# Tuning a minibinder against an Oceanospirillaceae heme-binding protein

The target is a heme-binding protein from Oceanospirillaceae, possibly a single domain of it. The site spans a helix face and the neighbouring edge of a β-sheet. Our 69-residue minibinder meets it mainly with its third strand and first helix.

Target sequence: MTTAAIQQTVAATESAIQLCMAAMEQAKSLQIQICVCVVDLAGEPLAAIRMNGAPLISPEVARKKAFTAVSFGKPTLDWQTNLANRQNVLLGLQSEPNFTFLGGGLPIKVNDTVVGAIGVSGGNEQQDIECATHAIQSVFHNN

Starting binder: DEDISLNAYRDGDKLTFEFITEDDTFILTVPKPSPEMIKKVAELIIKWLAPGYEVEMDGNKIKIRRKKR

All structures and outcomes here are computed, not measured. Each round makes substitutions in the reference, the best binder so far, and is judged against it.

## Round 1

Problem: Binder F26 rests on target M24 and I49, K40 forms a salt bridge with target E14, and L49 touches target M21. What is the predicted binding outcome of F26→M + K40→A + L49→P?

Solution: A large reduction, with no reliable docked arrangement. Proline may disrupt the helix, and alanine cannot form a salt bridge, but their effects cannot be separated from that of F26→M.

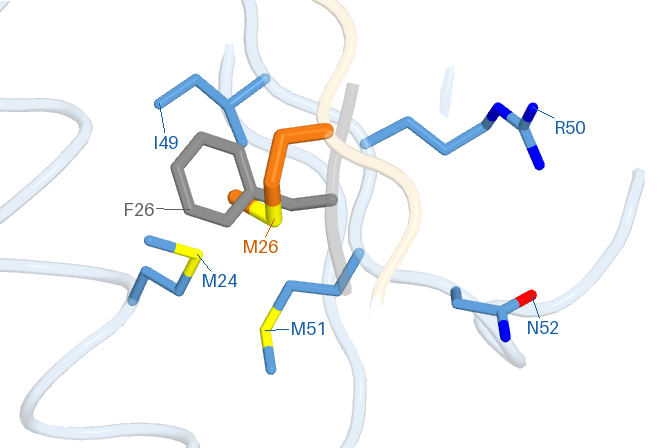
F26→M near target M24 and I49, with the old side chain gray, the new one orange and target residues blue. The close-ups each come from a single predicted structure, whose polar contacts are dashed; only those that persist from model to model count as bonds in the text.

## Round 2

Problem: Binder L44, in the helix, lies against target E14, I17 and Q18. What would you expect L44→R to do to binding, if anything?

Solution: Probably weaken it. Arginine touches target Q18 and M21 but leaves E14 and I17. A charged side chain is likely a poor replacement for leucine's nonpolar cover over I17.

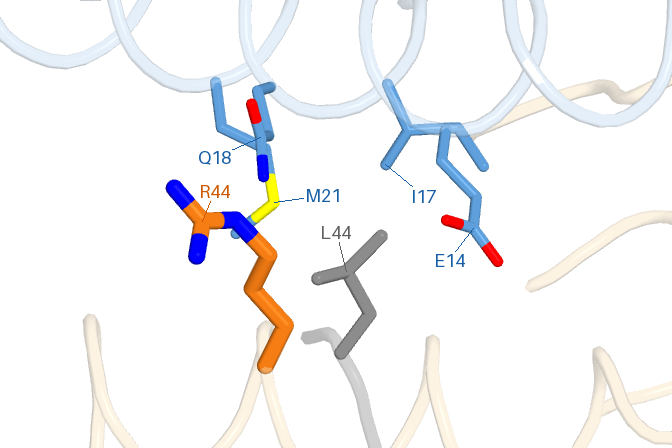
L44→R with target E14, I17, Q18 and M21.

## Round 3

Problem: Binder W48 covers target Q18, M21, A22 and E25, and hydrogen-bonds to E25. Does W48→R do anything to predicted binding?

Solution: Yes, it strengthens it, and this variant becomes the reference. Arginine still lies across target M21, A22 and E25, adding a salt bridge to E25 and a hydrogen bond to target S138. Its hydrocarbon stem and charged tip seem to suit a patch that is part greasy, part acidic.

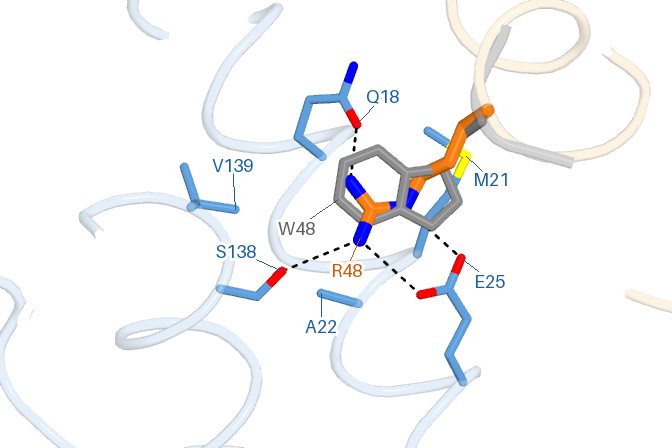
W48→R with target M21, A22, E25 and S138.

## Round 4

Problem: Binder R48 now spans target M21 and A22 and bonds with E25 and S138. Is the R48→F variant predicted to hold the target more tightly?

Solution: Seemingly not; its grip loosens greatly. Phenylalanine touches only target M21. Tryptophan and arginine can both donate a hydrogen bond to E25, while this ring cannot, which may explain the loss.

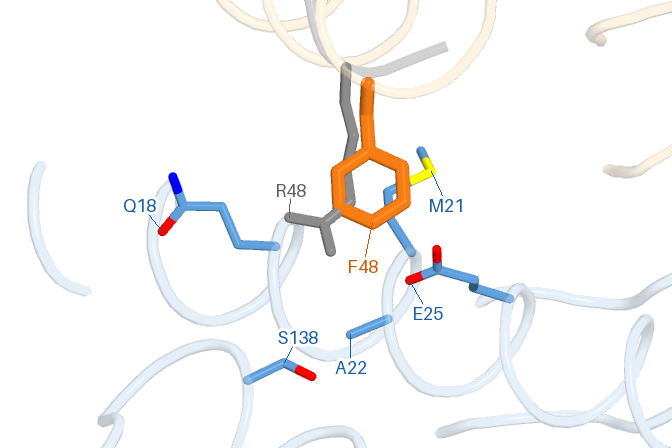
R48→F with target M21, A22 and E25.

## Round 5

Problem: Binder T25 sits against target N52, and their backbones share a hydrogen bond. Is the predicted effect of T25→D on affinity positive, negative or null?

Solution: Positive, so D25 joins R48 in the reference. Aspartate keeps both contacts and adds another hydrogen bond to target N52, plausibly securing this end of the strand. Elsewhere, binder M37 gains contact with target T13, while binder V30 loses target I17.

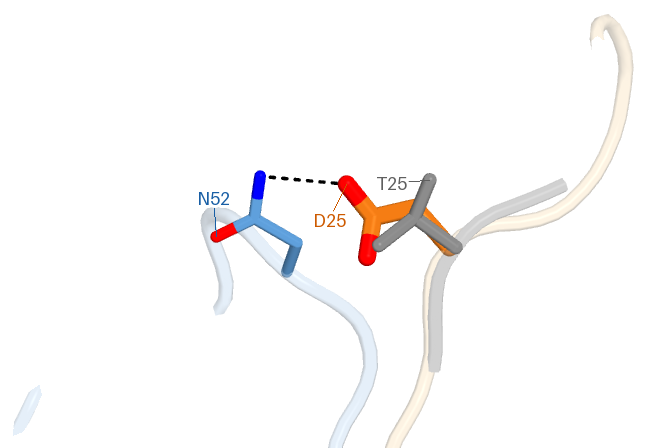
T25→D beside target N52.

## Round 6

Problem: In this reference, binder L44 contacts target E14 and I17. What does L44→V do to the modelled strength of the complex?

Solution: It weakens it. Valine reaches only target E14. It is nonpolar like leucine, but apparently too short to cover I17, and its branching near the backbone is less comfortable in a helix.

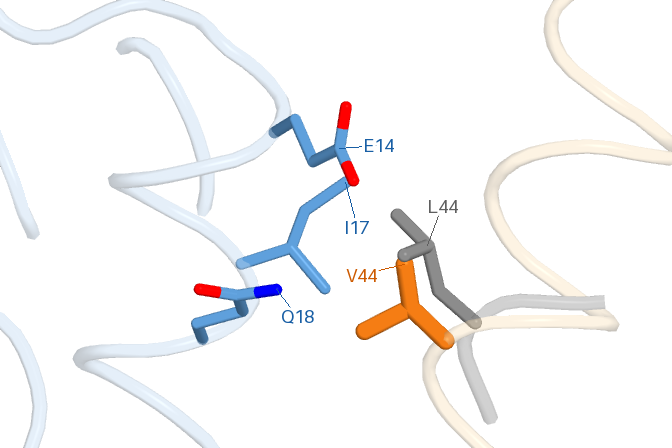
L44→V with target E14, I17 and Q18.

## Round 7

Problem: Binder D24 pairs with target K28, and F26 rests on target M24, I49 and M51. Binder R48 now bonds with target Q18 and E25 and lies over M21 and A22. What is the predicted outcome of D24→E + F26→A + R48→K?

Solution: A large reduction in binding. Binder E24 touches target M24 and K28 without the salt bridge, and A26 retains only target M51. Binder K48 keeps the bridge to target E25 but loses Q18 and A22. Stripping the ring from a hydrophobic patch looks costly, though all three substitutions give something up.

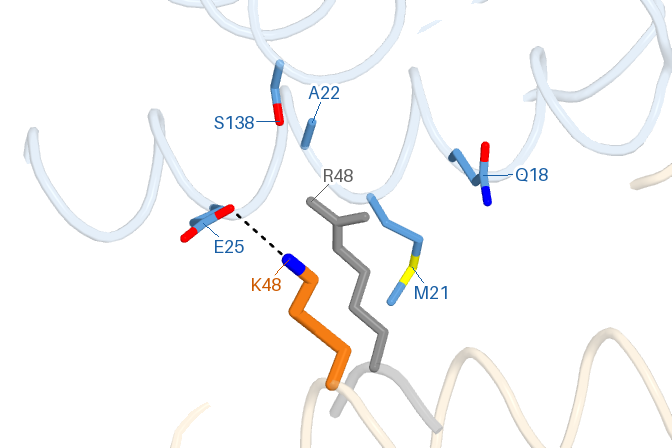
R48→K with target Q18, M21, A22 and E25.

## Round 8

Problem: Binder D23 grazes target K28, M37 touches target T13, and R48 links target Q18, M21, A22 and E25. How would you expect D23→E + M37→F + R48→F to affect binding?

Solution: Probably weaken it greatly. Binder E23 makes no lasting contact, F37 reaches target T13 and I17, and F48 again holds only target M21. Since R48→F alone does serious harm in round 4, it is the likeliest cause.

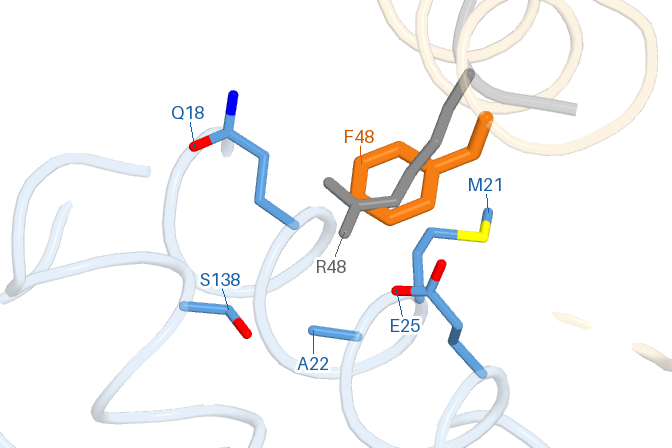
R48→F with target Q18, M21, A22 and E25.

## Round 9

Problem: Binder F26 covers target M24, I49 and M51, L28 touches target I17 and I49, and L49 meets target M21. Does F26→K + L28→I + L49→K change predicted binding at all?

Solution: Yes, it weakens it severely, and no convincing bound arrangement emerges. Two lysines replace side chains that face hydrophobic surface, and burying charge is expensive. That is a plausible cause, although no substitution is isolated.

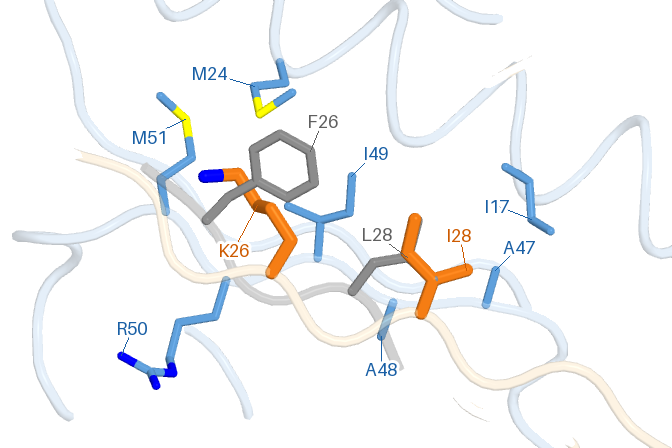
F26→K and L28→I with target I17, M24, I49 and M51.

## Round 10

Problem: Binder V41, in the helix, rests on target I17. Does the V41→N variant hold on more tightly in the model?

Solution: Seemingly not; its grip is far looser. Asparagine still touches target I17, and other binder residues even gain contacts, so the contacts alone do not explain this. Most likely, a polar amide pays to shed its water and finds no hydrogen-bond partner on isoleucine.

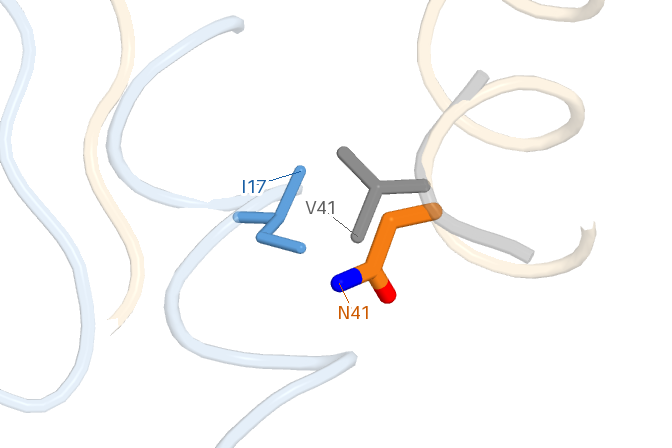
V41→N beside target I17.

## Round 11

Problem: Binder M37 touches target T13, K40 pairs with target E14, and L44 contacts target E14 and I17. Is the computed effect of M37→L + K40→R + L44→Q on affinity positive, negative or null?

Solution: Negative. Binder L37 only skims target T13, while R40 keeps the salt bridge. Binder Q44 retains leucine's neighbours and hydrogen-bonds to the backbone of target E14. Another polar group beside target I17 may be responsible, as may the thinner contact at T13.

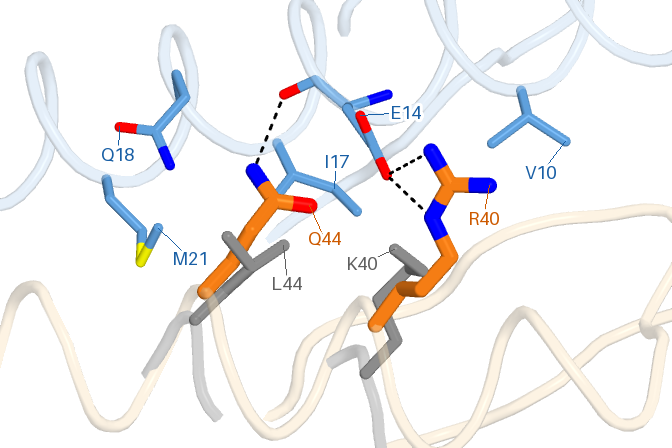
L44→Q and K40→R with target E14, I17 and Q18.

## Round 12

Problem: Binder F26 sits on target M24, I49 and M51, K32 brushes target E44, and K40 bridges to target E14. What does F26→I + K32→R + K40→I do to the predicted strength of the complex?

Solution: It weakens it greatly. Binder I26 and R32 keep their predecessors' neighbours, and I40 touches target E14 without a salt bridge. Binder D25 also loses its extra hydrogen bond to target N52. The missing polar links may matter, and isoleucine may fill the ring's space poorly.

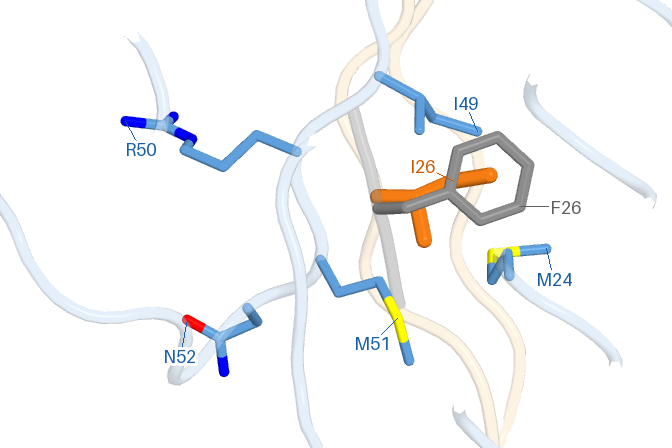
F26→I with target M24, I49 and M51.

## Round 13

Problem: Binder I27 and T29 make backbone hydrogen bonds with target R50 and A48, respectively. Between them, binder L28 rests on target I17 and I49. What is the predicted binding outcome of I27→E + L28→S + T29→N?

Solution: A large reduction, with no dependable placement on the target. Serine removes much of a hydrophobic side chain, and three consecutive polar replacements may also destabilize the strand.

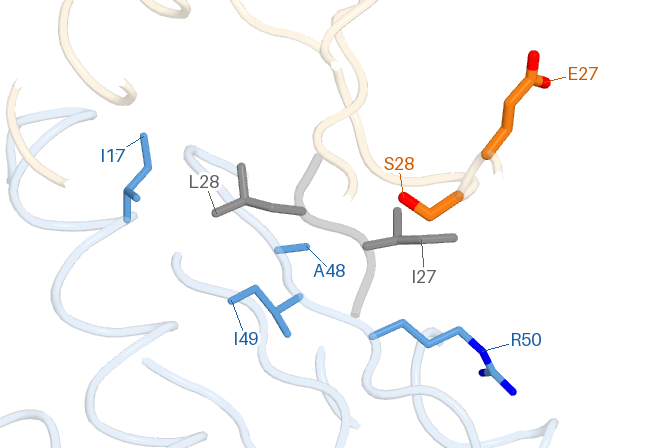
L28→S and I27→E, laid onto the reference's pose, with target I17, A48, I49 and R50.

## Round 14

Problem: Binder I27 engages target R50 through its backbone. What would you expect I27→E alone to do to binding, if anything?

Solution: Probably nothing much, and the reference keeps I27. The backbone bond survives, and glutamate forms no salt bridge with target R50. This suggests that round 13's loss involves L28→S, T29→N or the combination.

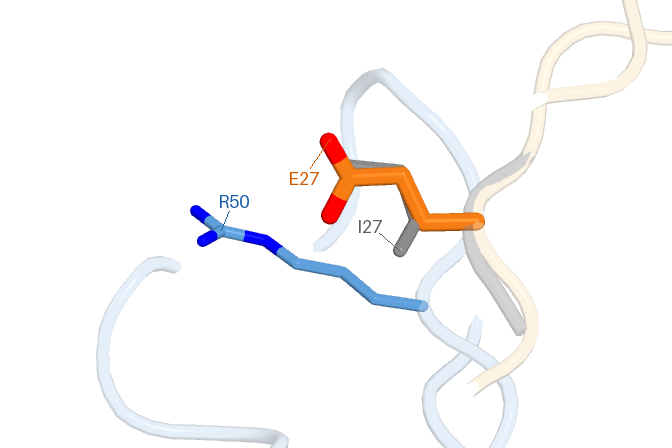
I27→E beside target R50.

## Round 15

Problem: Binder D23 grazes target K28, T29 pairs its backbone with target A48, and L44 touches target E14 and I17. Does D23→K + T29→I + L44→M do anything to predicted binding?

Solution: Yes, it strengthens it, and all three enter the reference. Binder K23 remains marginal, I29 keeps the backbone bond, and M44 reaches target Q18 as well as E14 and I17. Methionine's flexible, nonpolar length may help, as may isoleucine's preference for strands, but neither is tested alone.

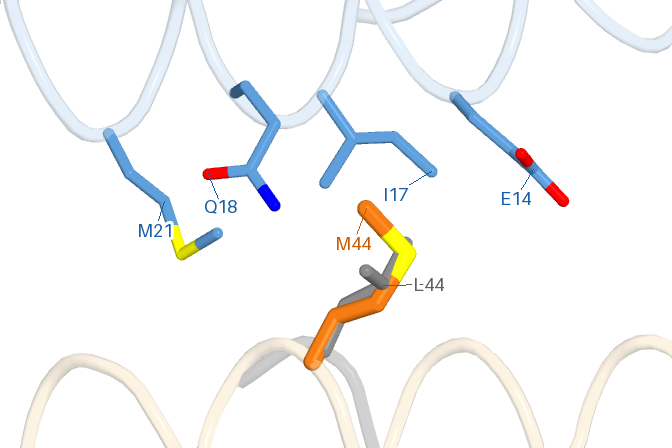
L44→M with target E14, I17, Q18 and M21.

## Round 16

Problem: Binder F26 covers target M24, I49 and M51, L28 meets target I17 and I49, and P31 rests on target P45 and L46. Is the F26→Y + L28→F + P31→S variant predicted to grip more tightly?

Solution: Seemingly not; it holds far less well. Binder Y26 hydrogen-bonds to target K28 but leaves I49, and F28 trades target I17 for M21. Binder S31 hydrogen-bonds to the backbone of target P45 and L46, while D25 loses its extra bond to target N52. The new bonds apparently cannot make up for the disturbed packing, though the blame cannot be divided.

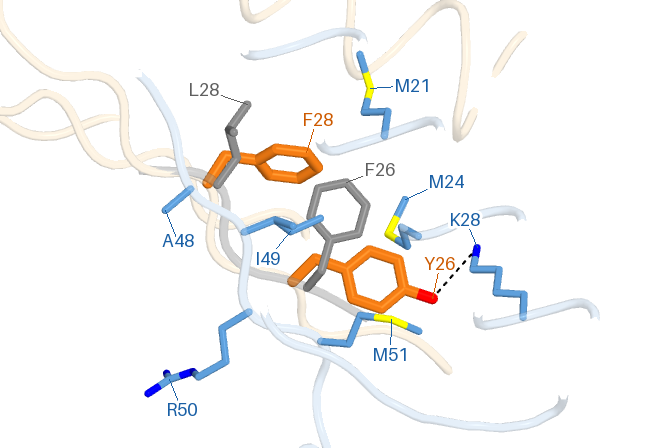
F26→Y and L28→F with target M21, M24, K28, I49 and M51.

## What this target wants

The best design comes from round 15 and carries D23→K + T25→D + T29→I + L44→M + W48→R. It is predicted to bind far better than the start, with a confidently modelled interface.

Final binder: DEDISLNAYRDGDKLTFEFITEKDDFILIVPKPSPEMIKKVAEMIIKRLAPGYEVEMDGNKIKIRRKKR

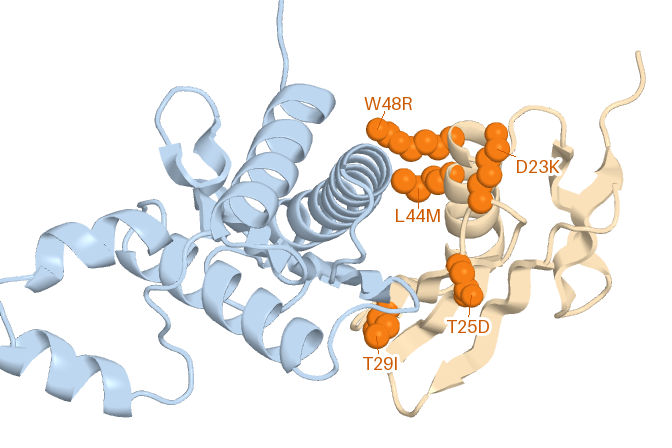
The final complex, with the target pale blue, the binder pale orange and side chains that differ from the start as orange spheres.

The predictions favor a binder strand whose positions 25, 27 and 29 pair through their backbones with target N52, R50 and A48. Aspartate at 25 adds a hydrogen bond, while 27 tolerates glutamate. Binder F26 and L28 cover the hydrophobic patch of target I17, M24, I49 and M51. Every variant replacing them fares far worse, though always with other substitutions present.

On the binder helix, the predictions favor nonpolar valine at 41 and leucine or methionine at 44, both against target I17. Arginine is preferred at 48, crossing target M21 and A22 to reach E25. Salt bridges from binder D24 to target K28 and binder K40 to target E14 look worth keeping. The models argue against polar groups beside target I17, a short side chain at binder position 44, and phenylalanine at 48.